Designing an antibody Fv against CyaY

The target is the bacterial iron-sulfur cluster assembly protein CyaY: MDDKEFSALAEAALARIEAALEAAEADIDFELAAGGVLEVEFADGSKIVVNRHGVAREIWVAARSGGFHFRWDGNVWRDTRDNAELMDKLSLLASQQAGAQLILR

The starting Fv, with its heavy chain (HC) and light chain (LC) each numbered sequentially: VH: QVQLVQSGAEVKKPGSSVKVSCKASGYTFTNHAISWVRQAPGQGLEYLGIILTLVDYANYNEKFKGRVTITADKSTSTAYMELSSLRSEDTAVYYCARDLNNTGDYSSAFDVWGQGTMVTVSS VL: DVVMTQSPLSLPVTLGQPASISCRSSQSLVGRRRNIYLYWFQQRPGQSPRRLIYKVSNRASGVPDRFSGSGSGTDFTLKISRVEAEDVGVYYCMQIQGFTRTFGQGTKLEIK

Predicted starting complex, target first:
């Protein structure tokens, strides 16, 4: 995967996550900062940070429970350790920090 | 049509445990969280904790952490609350209530309540 | 943590007259999306609680329009424009913040 292909796929993933967060009604705040870093802040002051890592060709997620890395498998973004799909993992992580069931699609 | 039906009254000795069930019907069980609340005789309402039924994640009022366990069985659409190391001051009516839906919409919070389960702790 | 304080704790009212119940939080209940997660419940004698008002001012389905909620920040009010015999019971406010739910002490409404 070249830089151009990675950048397009990662931009699409971040845009999808942002749209899902906008549609959610939970008590959260989020911002897509310069450099394509998405920061989500929860009612308890905890955060989730979603970032791109160009050298690794990965999407990186930092949550209260730990750090997670995702790679494109040709169809979806997969967690490099347990193979969970990106939006499914984000839904779980966000629910645990929001105090609400959040299904990010 | 939406109902939460709880298990029957219980009489327990100090130091024992109690497990109260809450069976949901009339909606998709995993579309809502379930919360537990108790009320001692002549007293106000006290929040115990919540189960996020879709993601199987529980969170507890700090006062009860370590003594309360809240679980859900998706196959039977039933939530459970277990309170251990019972004391006489745990004598109360225990309620389950339907809580937030899957969009995090707080408009659904506590919209349906179970009938209550009396738990009496006596020697 | 958030403390919810109701006043009065006992409210005798003449039938057909208005009633007003205050709920005060120890800190602002305004959320990150400017929603306020403040609720009112009614518990009639011998019954489970039922929800009257959600998110400050929205009446739950089947709640008569004589019930109204208002407030902002830390101060909230439940009003009954004309008390009826069926309104006897205990009224609770509740707040939600993340996983936390906190009830006020309750206000017992009685007919004089």

Every structure and binding effect described here is computed rather than measured.

1. With the starting Fv as the reference, what do HC Leu52→Arg and HC Tyr57→Phe do, given that the leucine rests against target Ser95, Ala100 and Gln101, and the tyrosine against target Gln96? Predicted affinity falls sharply, and both changes are dropped. No reliable bound arrangement emerges. A long, charged arginine may fit badly in the leucine's place, but this pair cannot separate the two effects.

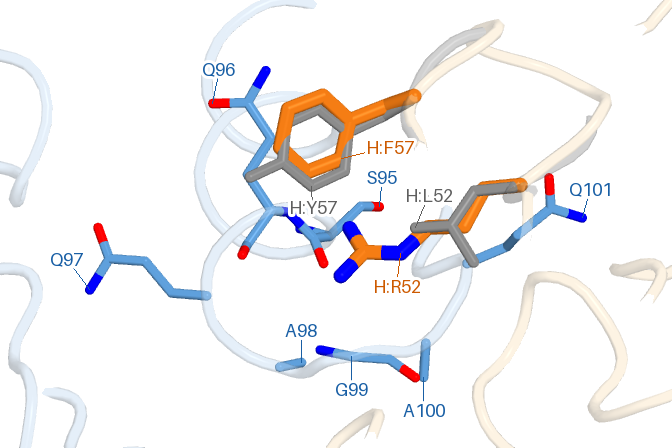
HC Leu52→Arg and HC Tyr57→Phe, overlaid on the reference pose near target Ser95 to Gln101, with old side chains gray, new ones orange and target residues blue. These views use one predicted model apiece and draw its polar contacts as dashes; the text counts only contacts that most of the models share.

2. HC Asn102 hydrogen-bonds to target Gln101, so what follows from HC Asn102→Phe? The design is a far poorer predicted binder and cannot be placed on CyaY with confidence. Phenylalanine lacks the amide's hydrogen-bonding groups and is much bulkier, and either difference could be responsible.

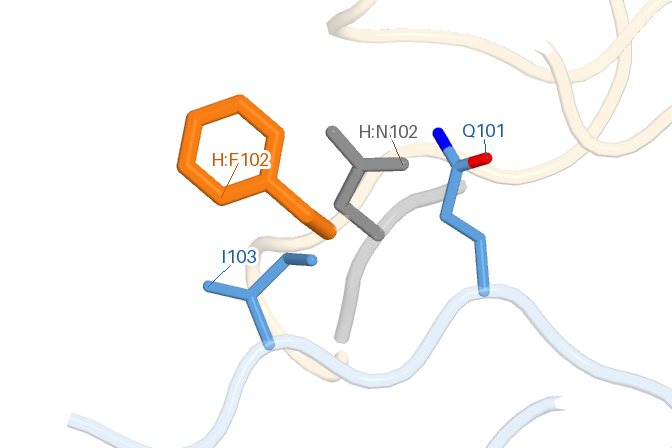
HC Asn102→Phe beside target Gln101 and Ile103.

3. What if that same partner of target Gln101 undergoes HC Asn102→Ile, while HC Tyr57→Thr replaces the ring lying against target Gln96? This is predicted to weaken binding, so the reference stands. HC Thr57 still meets Gln96, and HC Ile102 contacts target Gln101 and Ile103, pairing backbones with the latter. However, the asparagine's hydrogen bond is gone, and target Glu25 loses a hydrogen bond from HC Thr103 and packing from HC Asp105. These losses may outweigh the gains.

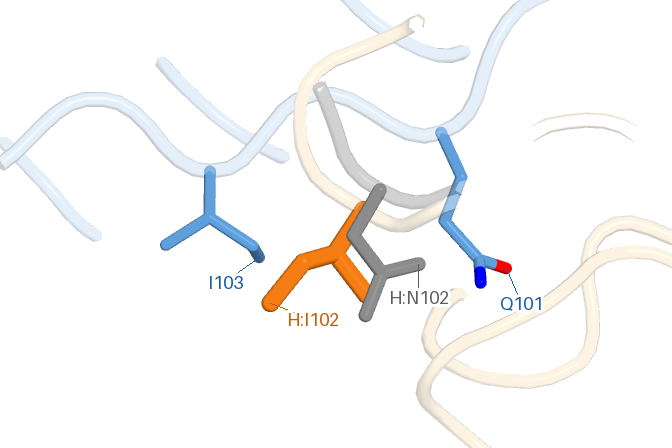
HC Asn102→Ile with target Gln101 and Ile103.

4. LC Gly98 only grazes target Ala43, Ala98 and Gly99. How does LC Gly98→Leu fare? Predicted affinity rises, and this design becomes the reference. The leucine packs against target Asp44, probably filling space that glycine leaves empty. Elsewhere, HC Val55 gains a backbone hydrogen bond to target Gln101 and HC Thr103 settles against target Glu25, although LC Arg32 gives up some contacts.

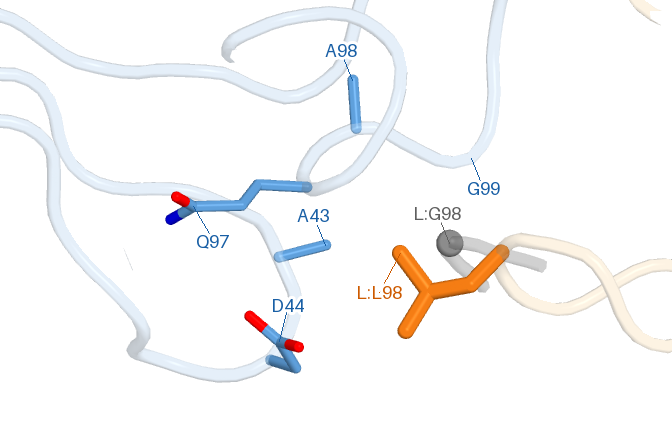
LC Gly98→Leu among target Ala43, Asp44, Ala98 and Gly99.

5. LC Tyr37 brushes target Asp27, and LC Phe99 lies against target Gln96 and Gly99. What happens when LC Tyr37→Phe removes one hydroxyl and LC Phe99→Tyr adds another? The pair is expected to reduce affinity and is not kept. LC Phe37 packs against Asp27, while LC Tyr99 stays on Gly99 and hydrogen-bonds to the Gln96 backbone. Heavy-chain hydrogen bonds are both gained and lost, so the contacts offer no clear explanation.

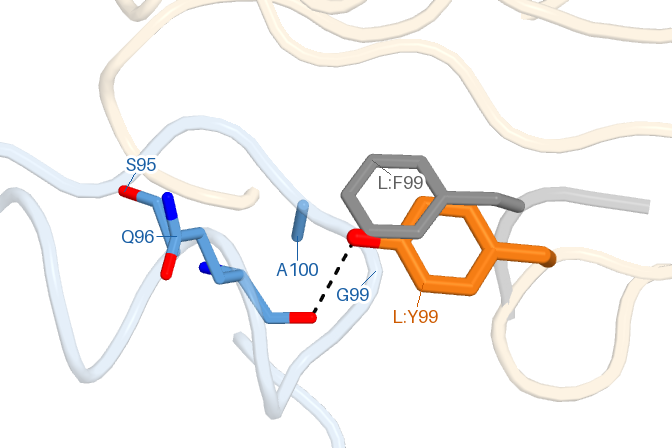
LC Phe99→Tyr near target Gln96 and Gly99.

6. HC Thr53 bonds to target Gln101 through its backbone, and LC Tyr37 sits at the fringe of target Asp27. What comes of HC Thr53→Gln with LC Tyr37→Asn? The result is a better predicted binder and the new reference. HC Gln53 keeps the backbone bond, and LC Asn37 makes no lasting target contact. The benefit may be indirect, through loop positioning: HC Asn102 pairs backbones with target Ile103, HC Tyr106 packs against target Ala26, and LC Arg32 regains a bond to the backbone of target Phe42. Neither change can be credited alone.

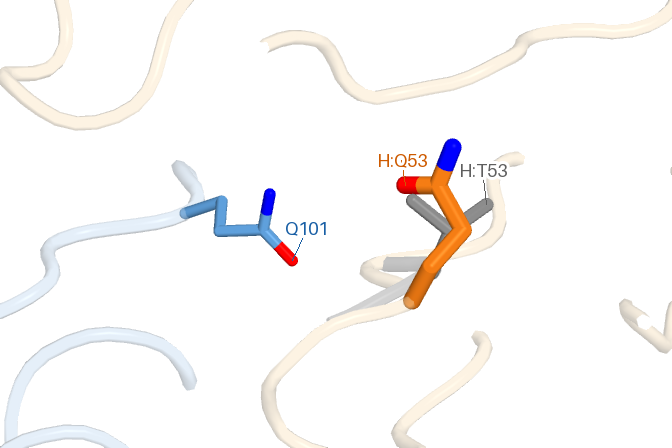
HC Thr53→Gln next to target Gln101.

7. LC Gly31 makes glancing contact with the acidic target Asp27, so how does a positive charge fare in LC Gly31→Arg? It is predicted to weaken binding greatly, with no dependable pose, and is discarded. A nearby opposite charge does not guarantee a salt bridge. The loop may need glycine's small size or backbone freedom.

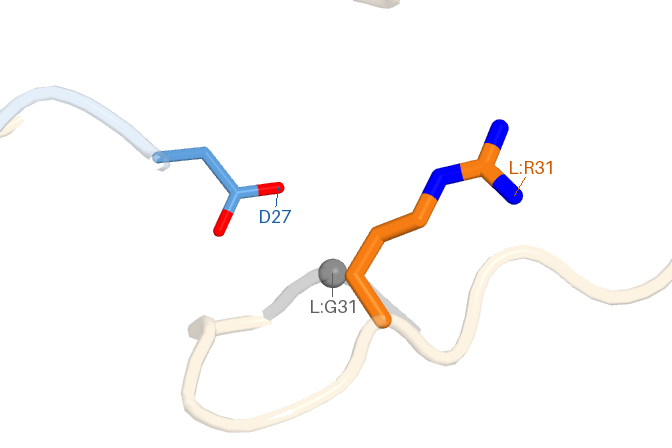
LC Gly31→Arg, overlaid on the reference pose beside target Asp27.

8. HC Tyr57 contacts target Gln96, while LC Arg32 forms salt bridges with target Asp29 and Glu41 and also holds target Asp27 and Phe42. What is the effect of HC Tyr57→His with LC Arg32→Asn? Predicted affinity is about the same, and the reference stays. HC His57 still meets Gln96. LC Asn32 loses the salt bridges but keeps Asp27, hydrogen-bonds to Asp29 and touches target Ala43. New hydrogen bonds to Asp27 from HC Tyr106 and LC Asn35 may help compensate.

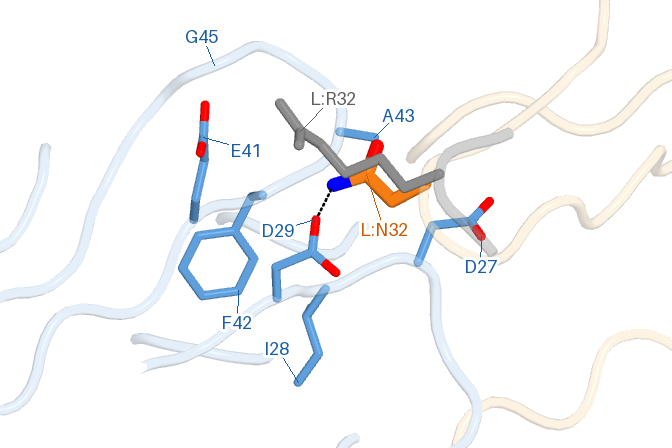
LC Arg32→Asn among target Asp27, Asp29, Glu41, Phe42 and Ala43.

9. HC Val55 sits against target Ser91 and Leu92, and HC Gly104 skims target Glu25, Ala26 and Ala100 to Leu102. What do the larger side chains of HC Val55→Met and HC Gly104→Leu bring? Predicted affinity falls steeply, and neither is retained. There is no trustworthy pose to inspect. The glycine lies between two stretches of the target, where leucine may lack room, though methionine could also contribute.

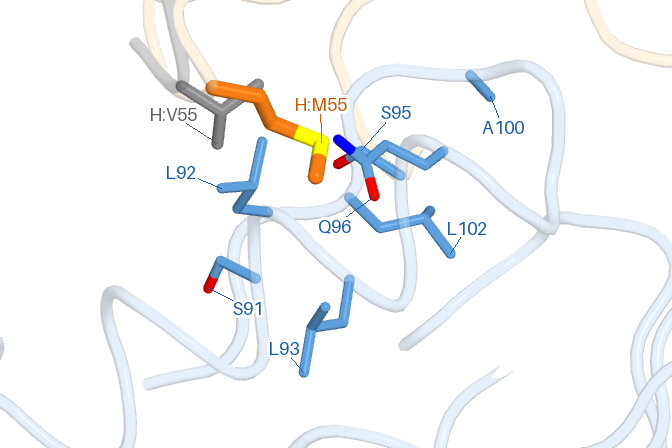
HC Val55→Met, overlaid on the reference pose near target Ser91, Leu92 and Ser95.

10. HC Asp105 touches target Glu25 despite their like charges, and LC Phe99 covers target Gln96 and Gly99. How do HC Asp105→Ser and LC Phe99→Gly turn out? They are expected to reduce affinity severely, leaving the reference in place. The bound geometry is uncertain, but losing the ring plausibly costs more than any relief of charge repulsion returns.

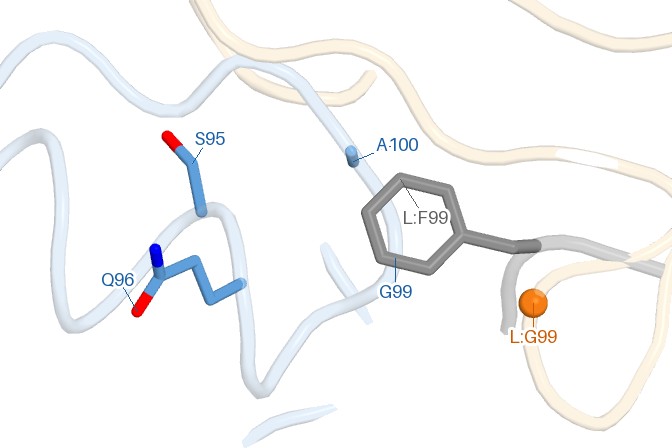
LC Phe99→Gly, overlaid on the reference pose by target Gln96 and Gly99.

11. What about HC Val55→Leu, at the contact with target Ser91 and Leu92, together with LC Ile96→Leu, at a position with no stable target contact? The pair is predicted to strengthen binding, and the design becomes the reference. HC Leu55 keeps both neighbors and also reaches target Gln101 and Ile103, while LC Leu96 stays out of contact. HC Tyr106 engages target Asp27, as LC Arg32 and Arg33 lose backbone bonds to it. Leucine's longer hydrophobic reach at HC 55 is a plausible cause, though the LC change may act indirectly.

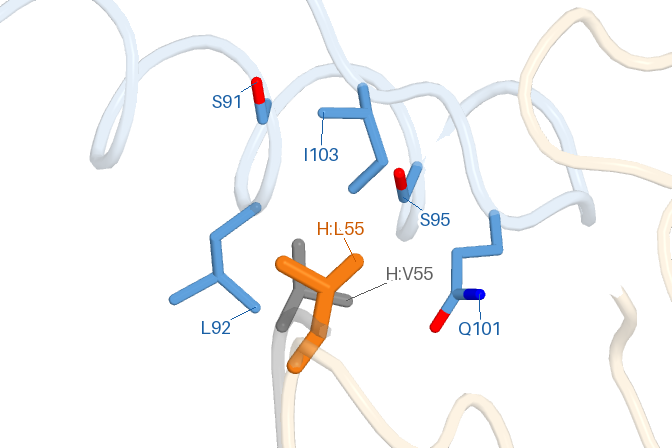
HC Val55→Leu among target Ser91, Leu92, Gln101 and Ile103.

12. HC Tyr57 still leans on target Gln96, so what does HC Tyr57→Phe do by itself? Predicted affinity falls, and tyrosine stays. The new ring keeps the Gln96 contact, while target Asp27 loses LC Asn35 and regains backbone bonds from LC Arg32 and Arg33. The hydroxyl seems to matter, perhaps by suiting polar surroundings, although no direct hydrogen bond to the target explains it.

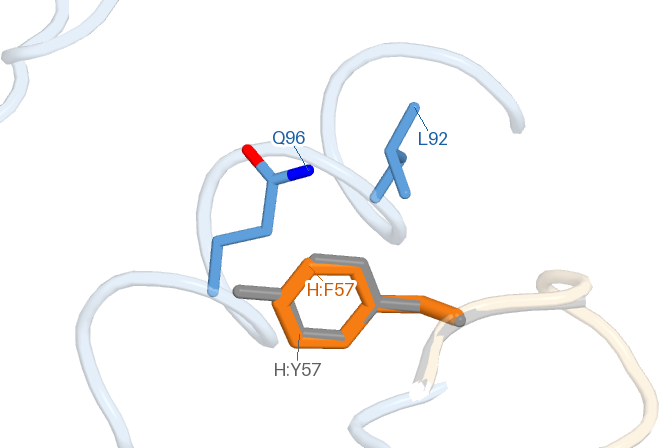
HC Tyr57→Phe beside target Leu92 and Gln96.

13. HC Thr30 makes a backbone hydrogen bond to target Gln101, while HC Tyr106 lies over target Ala26 and Asp27 and bonds to the latter's backbone. Where do HC Thr30→Ser and HC Tyr106→Asn lead? They give a much poorer predicted binder, which is set aside. HC Ser30 preserves its bond, but HC Asn106 has no lasting hold on the target, and LC Asn35 also lets go of Asp27. The missing ring is the likelier cause.

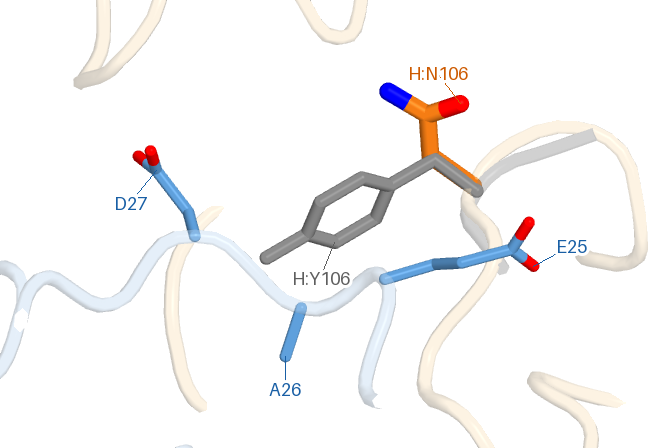
HC Tyr106→Asn near target Glu25, Ala26 and Asp27.

14. What happens when HC Tyr106→Ile replaces the ring on target Ala26 and Asp27, and LC Phe99→Ser replaces the one on target Gln96 and Gly99? Predicted affinity falls a long way, and the reference is unchanged. HC Ile106 makes no stable target contact, LC Ser99 only brushes the surface, and LC Leu98 leaves target Asp44. Smaller side chains apparently cannot cover what the rings do, though the share of each is unknown.

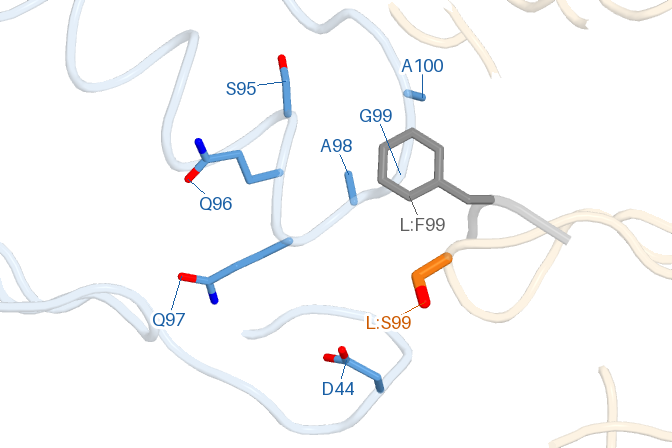
LC Phe99→Ser with target Asp44 and Ser95 to Ala100.

15. HC Gln53 bonds through its backbone to target Gln101, and LC Phe99 rests on target Gln96 and Gly99. How does HC Gln53→Ile combine with LC Phe99→Gly? Together they are predicted to weaken binding drastically, yielding no credible pose, and are rejected. Isoleucine may play a part, but every design that removes the LC 99 ring fares far worse, which points to that shared loss.

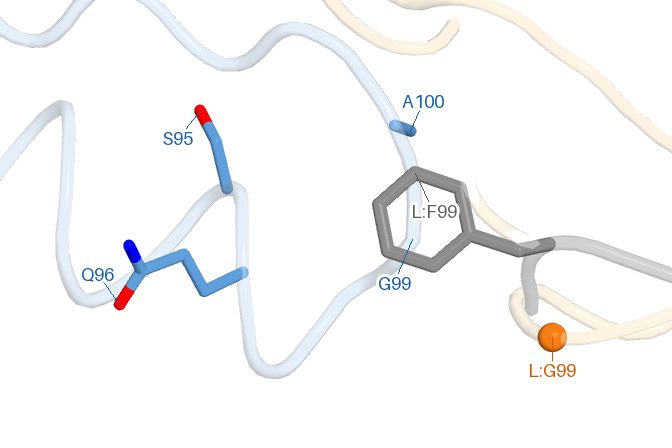
LC Phe99→Gly beside target Ser95, Gln96, Gly99 and Ala100.

The best overall is design 11, a far better predicted binder than the start, with a confidently modelled interface. It carries HC Thr53→Gln, HC Val55→Leu, LC Tyr37→Asn, LC Ile96→Leu and LC Gly98→Leu.

Its sequence is: VH: QVQLVQSGAEVKKPGSSVKVSCKASGYTFTNHAISWVRQAPGQGLEYLGIILQLLDYANYNEKFKGRVTITADKSTSTAYMELSSLRSEDTAVYYCARDLNNTGDYSSAFDVWGQGTMVTVSS VL: DVVMTQSPLSLPVTLGQPASISCRSSQSLVGRRRNINLYWFQQRPGQSPRRLIYKVSNRASGVPDRFSGSGSGTDFTLKISRVEAEDVGVYYCMQLQLFTRTFGQGTKLEIK

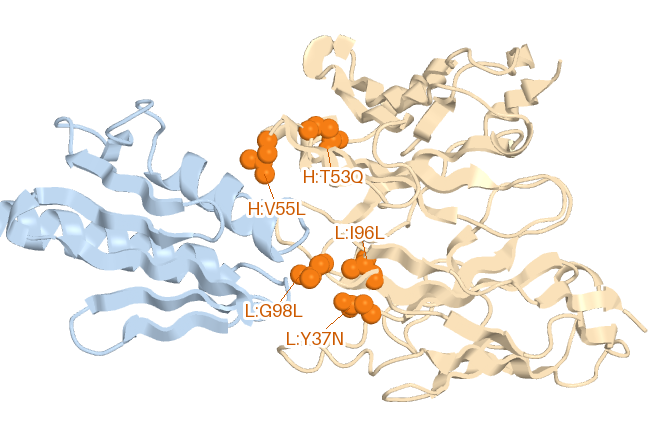
The whole final complex, with CyaY pale blue, the Fv pale orange and side chains that differ from the start as orange spheres.

So what does CyaY want from a binder? Around target Gln101, the predictions favor backbone hydrogen bonds from HC 30, 53 and 54 and a small polar asparagine at HC 102. Leucines at HC 52, 54 and 55 supply hydrophobic packing nearby, and leucine is preferred to glycine at LC 98, beside target Asp44. Glutamine at HC 53 and asparagine at LC 37 are supported only as a pair, as are the leucines at HC 55 and LC 96.

The predictions also favor aromatic rings: tyrosine at HC 106 over target Ala26 and Asp27, phenylalanine at LC 99 over target Gln96 and Gly99, and a polar ring such as tyrosine at HC 57. The target's acidic Asp27, Asp29 and Glu41 suit positive or hydrogen-bonding partners such as LC Arg32 and Asn35, though the salt bridges appear replaceable, and LC Arg33 holds the neighboring target backbone.

The predictions argue against shrinking those rings, removing the HC Tyr57 hydroxyl, making HC 102 hydrophobic or putting arginine at LC 31. More tentatively, since each comes with a second change, they disfavor a positive charge at HC 52 and bulk at HC 104.